A nanobody against a Patulibacter zinc ribbon protein

The target is a ChsH2 rubredoxin-like zinc ribbon domain-containing protein from Patulibacter, and the sequence used may be just one domain of it. The site is a stretch of strands and neighbouring loops, with both nonpolar and polar side chains.

Target sequence: MSTPLRIPICDRCALALWPPRTLCPRCGGGAWREGDGSRGRAEQTTDLTGDGAPRLATVRLDAGPVVIARAPGVAAGDRVTLSLDAGALQADPDPGSHDRG

The binder is a nanobody of 118 residues, initially with no reliably modelled position on the target.

Starting sequence: QVQLQESGGGLVQPGGSLRLSCIASGRTDSIIFMGWFRQVPGKERTFVSGILLFYDFTYYVNSVKGRFTISRDRAKNTVYLQMNSLKPEDTAVYYCAALDFYTFGFYWGQGTQVTVSS

In silico complex, binder last:
Amino acid sequence: MSTPLRIPICDRCALALWPPRTLCPRCGGGAWREGDGSRGRAEQTTDLTGDGAPRLATVRLDAGPVVIARAPGVAAGDRVTLSLDAGALQADPDPGSHDRG
Amino acid sequence: QVQLQESGGGLVQPGGSLRLSCIASGRTDSIIFMGWFRQVPGKERTFVSGILLFYDFTYYVNSVKGRFTISRDRAKNTVYLQMNSLKPEDTAVYYCAALDFYTFGFYWGQGTQVTVSS
Repeated sequence: MSTPLRIPICDRCALALWPPRTLCPRCGGGAWREGDGSRGRAEQTTDLTGDGAPRLATVRLDAGPVVIARAPGVAAGDRVTLSLDAGALQADPDPGSHDRG
Repeated sequence: QVQLQESGGGLVQPGGSLRLSCIASGRTDSIIFMGWFRQVPGKERTFVSGILLFYDFTYYVNSVKGRFTISRDRAKNTVYLQMNSLKPEDTAVYYCAALDFYTFGFYWGQGTQVTVSS
């Protein structure tokens, strides 16, 4: 069972990022709150050859940061939902991402 | 710039083992995935195994699952490929590869020859 991605947001300057850090790289603050990181758009995907090769994607989260996720069935430009699945970041296409016709 | 240096290739009999190493140096802070590809003369370079560095999540092509194990030493910027139960079909030049976050493109090593022959 996967859970929607929650991301740290700096309490001081509101920078959202992934992965978590101890100190905010923008302002140096050390206090963080949780925010929604579960929605975004795939920007780039890998095209590796071979059975079992992963599809990876960069995903620009609506909250701002770009993350790297496993992204089976995802094409560049797709709206995606981000979740943690067994400790790994997973991007799945939103309903209607390829509903073009 | 990122430089990758492979080592550990060689000649081995079927059923034998080899351990490949790849050391990354230079501007490595943007590398998000490292792995191994292999190439037989006259064919395209194909994926073998890789590791998504942030999560330590590992990937293998089906033909090597159960025989090859990828691991890494975070402190040394080094990725290892333990190759057991080697078959003649594993004979190839093995290339280390590193995926850059910003360009989403690969850096490549020079390759190390693995030859499995009786």

Residues are numbered sequentially along each chain, not by an antibody scheme, and CDR1, CDR2 and CDR3 are the binder's variable loops. Every structure and change in binding here is computed rather than measured. Each candidate is one edit to the best design so far and is compared with that design.

The first candidate changes Y to I at position 55, in CDR2. Predicted affinity stays about level. The isoleucine settles against the target's W18 and P19, natural partners for a nonpolar side chain, but this contact brings no clear gain, and Y55 stays.

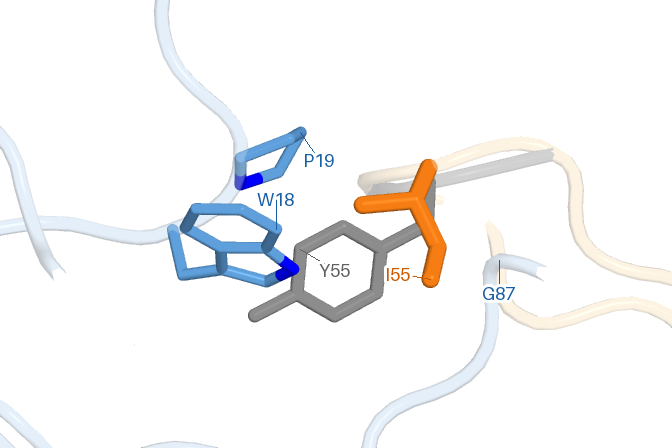
Y to I at position 55 near target W18, P19 and G87, with the old binder laid onto the new pose, the old side chain gray, the new one orange and target residues blue. Here and below, any dashes link polar atoms that lie close in one sampled model; the text counts only contacts that most of the models share.

Next comes L to Y at position 99, in CDR3. This is predicted to be a weaker hit than the best design so far. Tyrosine is bulkier and more polar than leucine, but neither complex is modelled reliably enough to show why that matters. L99 stays.

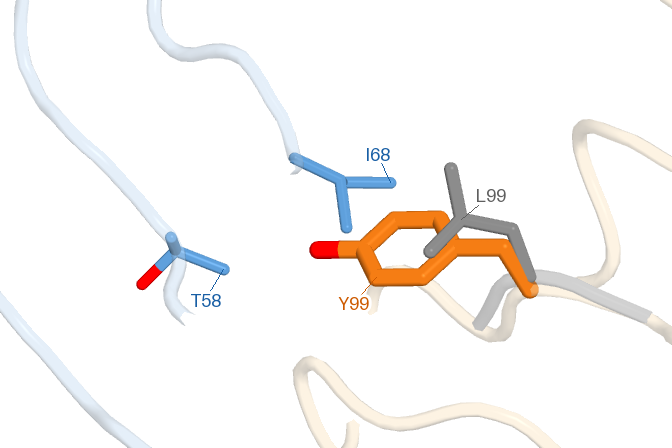
L to Y at position 99 near target T58 and I68, with the old binder laid onto the new pose.

Following F to E at position 104, also in CDR3, the complex shows impaired binding in the prediction. A nonpolar ring gives way to a charge that is costly to bury, a plausible cause, though there is no dependable pose to check it against. The edit is dropped.

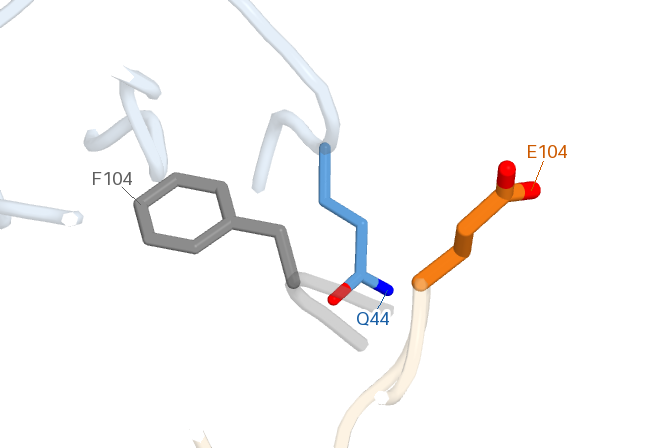
F to E at position 104 near target Q44, with the old binder laid onto the new pose.

With F to V at position 33, in CDR1, the binder is expected to bind about as strongly as before. Its placement is uncertain with either residue, so contacts tell us nothing about the smaller side chain. The phenylalanine is kept.

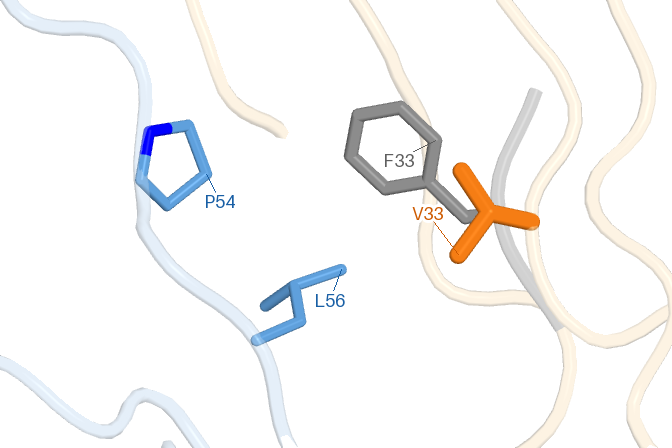
F to V at position 33, with target P54 and L56.

After F to W at position 101, in CDR3, the modelled complex is about equally stable. The tryptophan now has a defined place against the target's V66 and I68. These nonpolar residues suit an aromatic ring, yet the larger ring offers no clear advantage, and F101 stays.

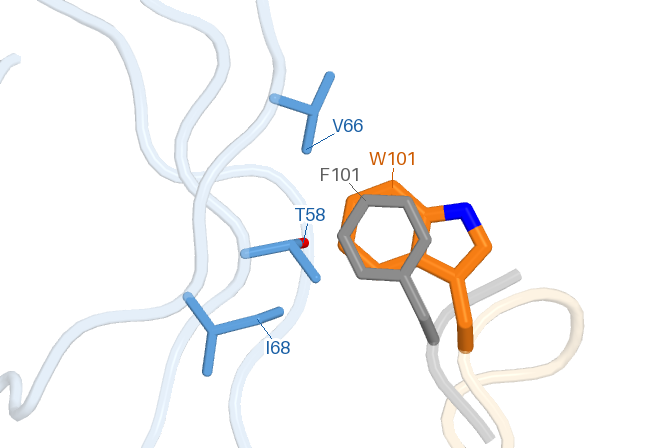
F to W at position 101, with target T58, V66 and I68.

The variant with Y to W at position 55 probably binds about as strongly, by the prediction. Its pose remains unresolved. Tyrosine, isoleucine and tryptophan thus fare alike here, and the starting sequence is still the best design so far.

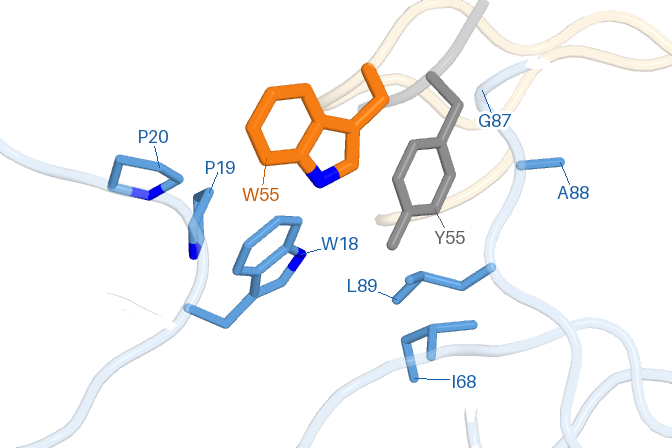
Y to W at position 55, with target residues including W18, P19, I68 and L89.

For I to A at position 32, in CDR1, predicted affinity rises. The binder now takes a defined position, although the alanine only grazes the target's I68. So slight a contact hardly explains the gain; perhaps removing the branched side chain lets neighbouring loops settle onto the target. A32 is carried forward.

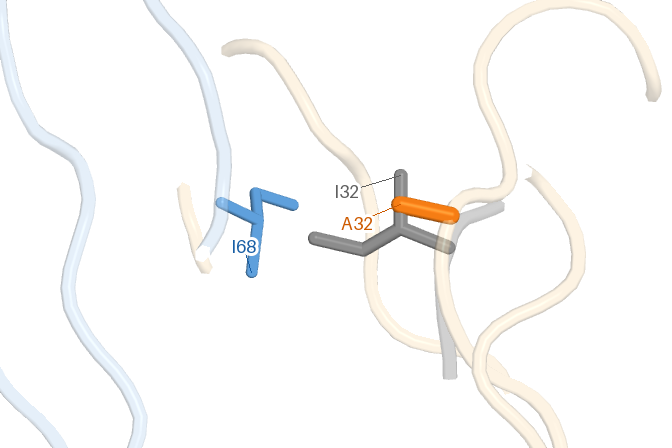
I to A at position 32, with target I68.

On this new background, F to E at position 101 gives a weaker predicted hit. The phenylalanine rests on the target's V66, V67 and I68, whereas the glutamate only brushes T58 and I68. A carboxylate is likely a poor substitute for a ring on this greasy patch, and F101 stays.

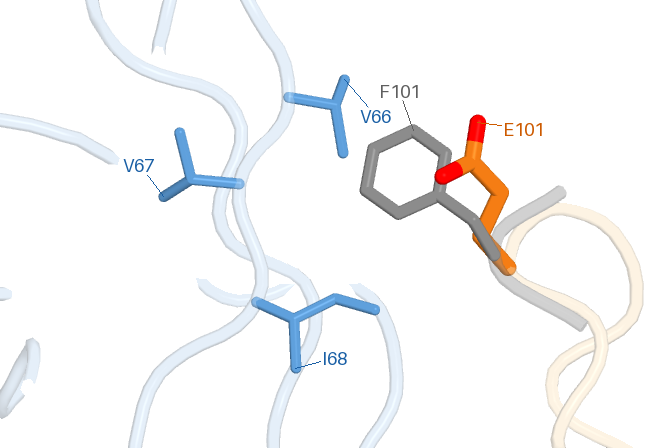
F to E at position 101, with target V66, V67 and I68.

Following Y to H at position 102, in CDR3, modelled binding is essentially unchanged. The tyrosine hardly meets the target's Q44, while the histidine hydrogen-bonds to it through its backbone. Meanwhile the binder's F104 loses its packing on target I68. Gain and loss may cancel, and Y102 is kept.

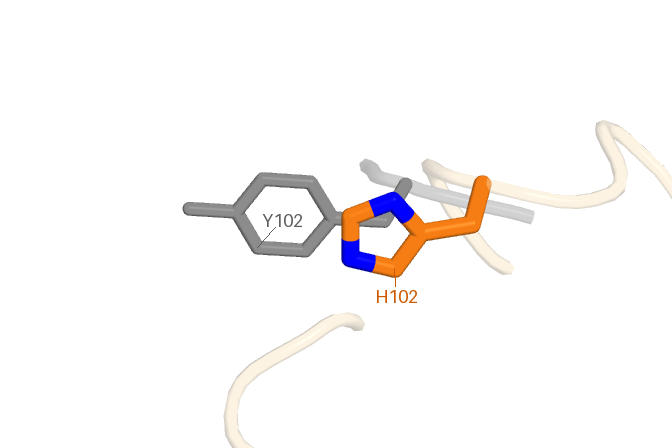
Y to H at position 102, with no target residue close enough to be drawn.

With L to K at position 99, the binder is predicted to bind far more weakly. The leucine has no consistent contact with the target at this stage, yet with lysine the whole pose becomes uncertain. Since tyrosine also fares worse, leucine may be supporting the shape of CDR3, a role that bulkier or charged residues could disturb. It stays.

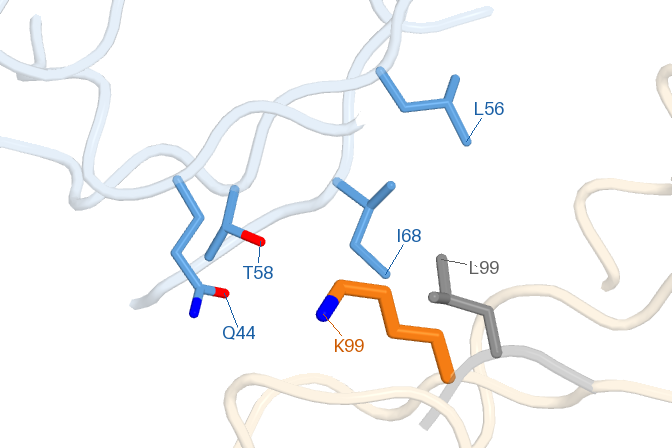
L to K at position 99, with target Q44, L56, T58 and I68.

After F to A at position 101, the computed complex is less stable. Alanine keeps none of the ring's packing on target V66, V67 and I68. Farther away, the binder's V61 leaves target G50, and its N62 loses hydrogen bonds to target D51. Taken with the tryptophan and glutamate results, this suggests that a large nonpolar side chain here steadies the wider interface. F101 stays.

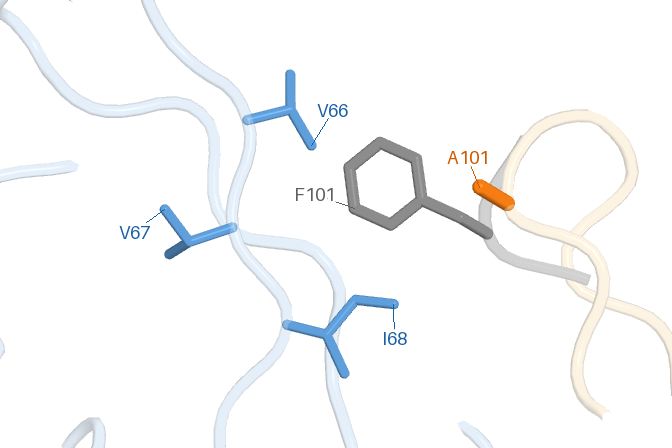
F to A at position 101, with target V66, V67 and I68.

The variant with F to Y at position 54, in CDR2, is expected to bind about as strongly. Both rings lie against the target's P19, and the added hydroxyl finds no new partner. The edit is not kept.

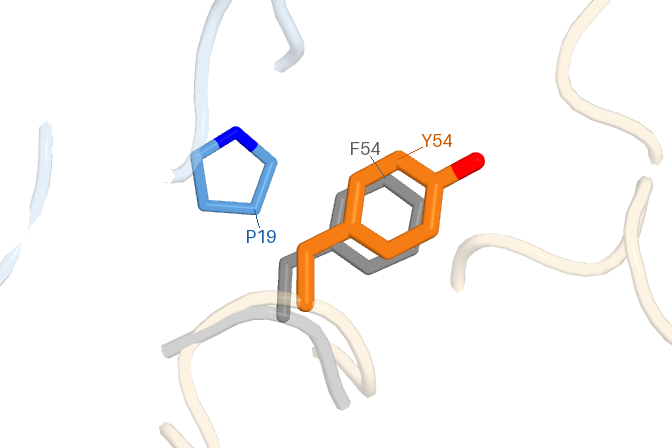
F to Y at position 54, with target P19.

For F to Q at position 54, predicted affinity rises sharply. In place of a ring on target P19, the glutamine hydrogen-bonds to the backbone of target V66 and I68 and packs against V67. Its amide can both donate and accept hydrogen bonds, which suits the exposed edge of a strand. This apparently outweighs two losses, binder Y55 from target W18 and binder F104 from target I68. Notice that nonpolar residues still offer polar partners through their backbone. Q54 is carried forward.

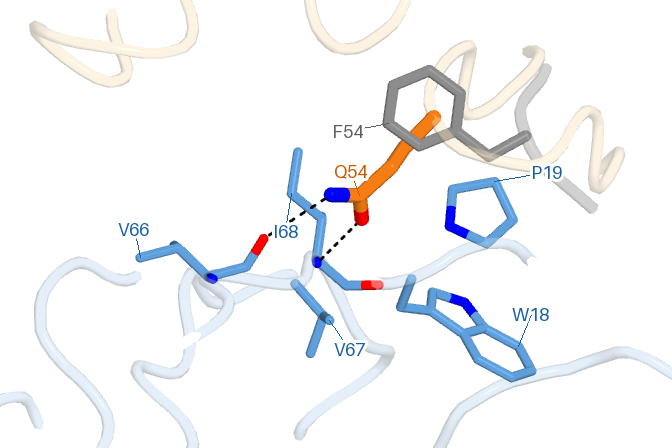
F to Q at position 54, with target W18, P19, V66, V67 and I68.

The next candidate, Q to A at position 54, is predicted to be a far weaker hit. The hydrogen bonds and the packing on target V67 disappear, leaving a faint touch on P19, and the binder's L99 loses the contact it has by now made with target T46. Glutamine's advantage therefore seems to come from its own interactions, beyond simply removing a ring. Q54 stays.

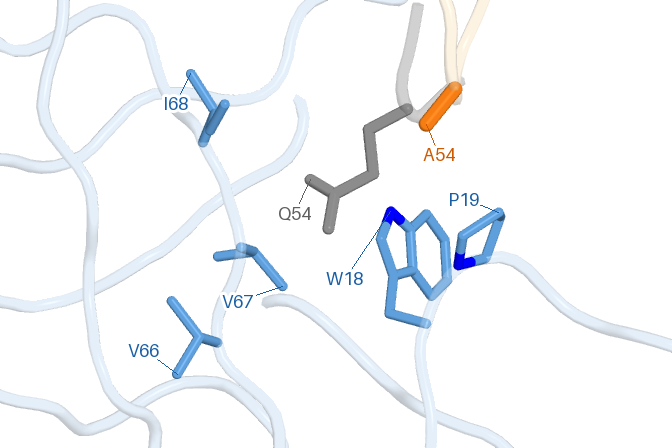
Q to A at position 54, with target W18, P19, V66, V67 and I68.

Following F to L at position 33, the complex shows improved binding in the prediction. The phenylalanine packs against the target's L48 and L56, while the leucine only skims L56, so direct contacts do not explain the gain. A smaller residue may let its neighbours fit better, although valine brought no gain on the starting background. L33 is carried forward.

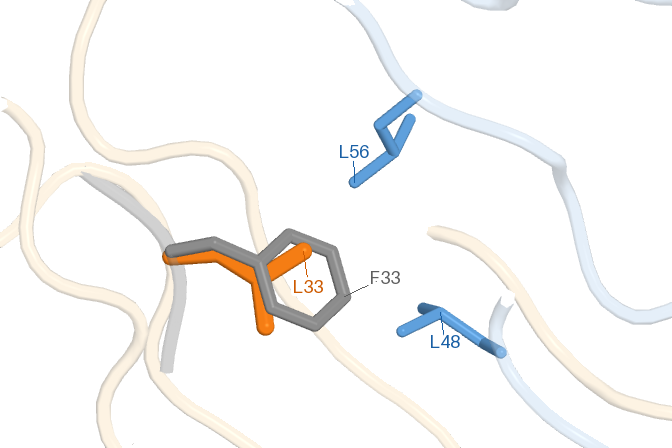
F to L at position 33, with target L48 and L56.

With Y to R at position 59, in CDR2, the binder is predicted to bind far more weakly. Tyrosine lies against the target's P54, L56 and R70; arginine gives up that packing and brings its positive charge close to that of R70. The binder's framework also loses contacts, F47 with target P54 and V61 with target G50 and A53. Repulsion and lost packing probably both contribute, and Y59 stays.

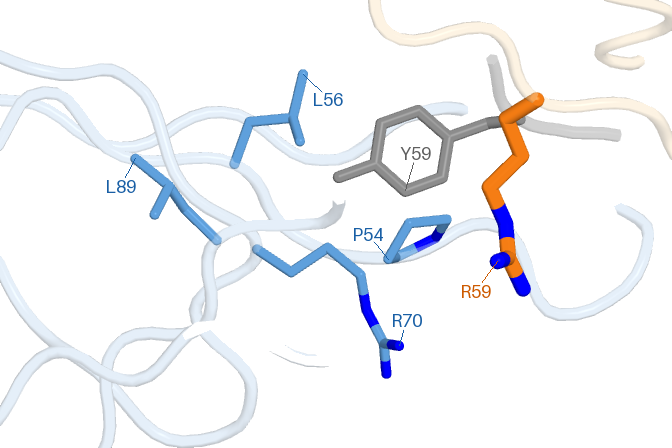
Y to R at position 59, with target P54, L56, R70 and L89.

The best design overall carries three edits: I to A at position 32, F to L at position 33 and F to Q at position 54. It is predicted to bind far better than the start, and its interface is modelled with confidence.

Final sequence: QVQLQESGGGLVQPGGSLRLSCIASGRTDSIALMGWFRQVPGKERTFVSGILLQYDFTYYVNSVKGRFTISRDRAKNTVYLQMNSLKPEDTAVYYCAALDFYTFGFYWGQGTQVTVSS

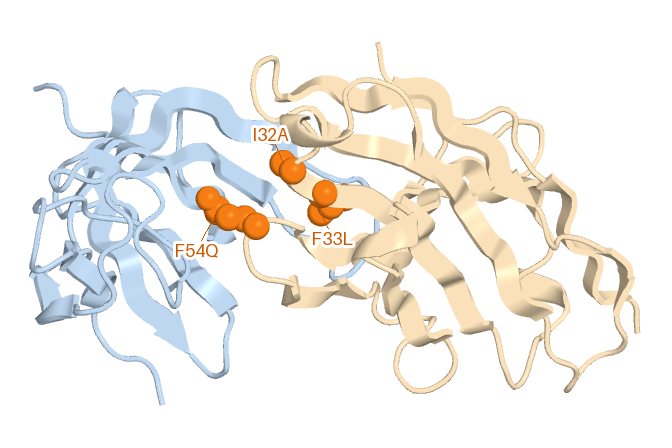
The whole final complex, with the target pale blue, the binder pale orange and the side chains that differ from the start as orange spheres.

For this target, the predictions favor a binder that meets the V66 to I68 strand in two ways, with glutamine at position 54 bonding to its backbone and a large aromatic at position 101 covering its side chains. They favor tyrosine at 59 against target P54, L56 and R70, leucine at 99 beside target T46, and phenylalanine at 104, which finally lies across target Q44 to T46 and L56 to T58. In CDR1 they favor alanine at 32 and leucine at 33, though neither makes much contact. Positions 55 and 102 tolerate the substitutions tried. The binder's framework residues F47, V61 and N62 hold the target's loop from L48 to P54 in the model, but are untested by edits. The changes to avoid, on these predictions, are a positive charge at 59 facing target R70, glutamate at 101 or 104, lysine or tyrosine at 99, and trimming 54 or 101 to alanine.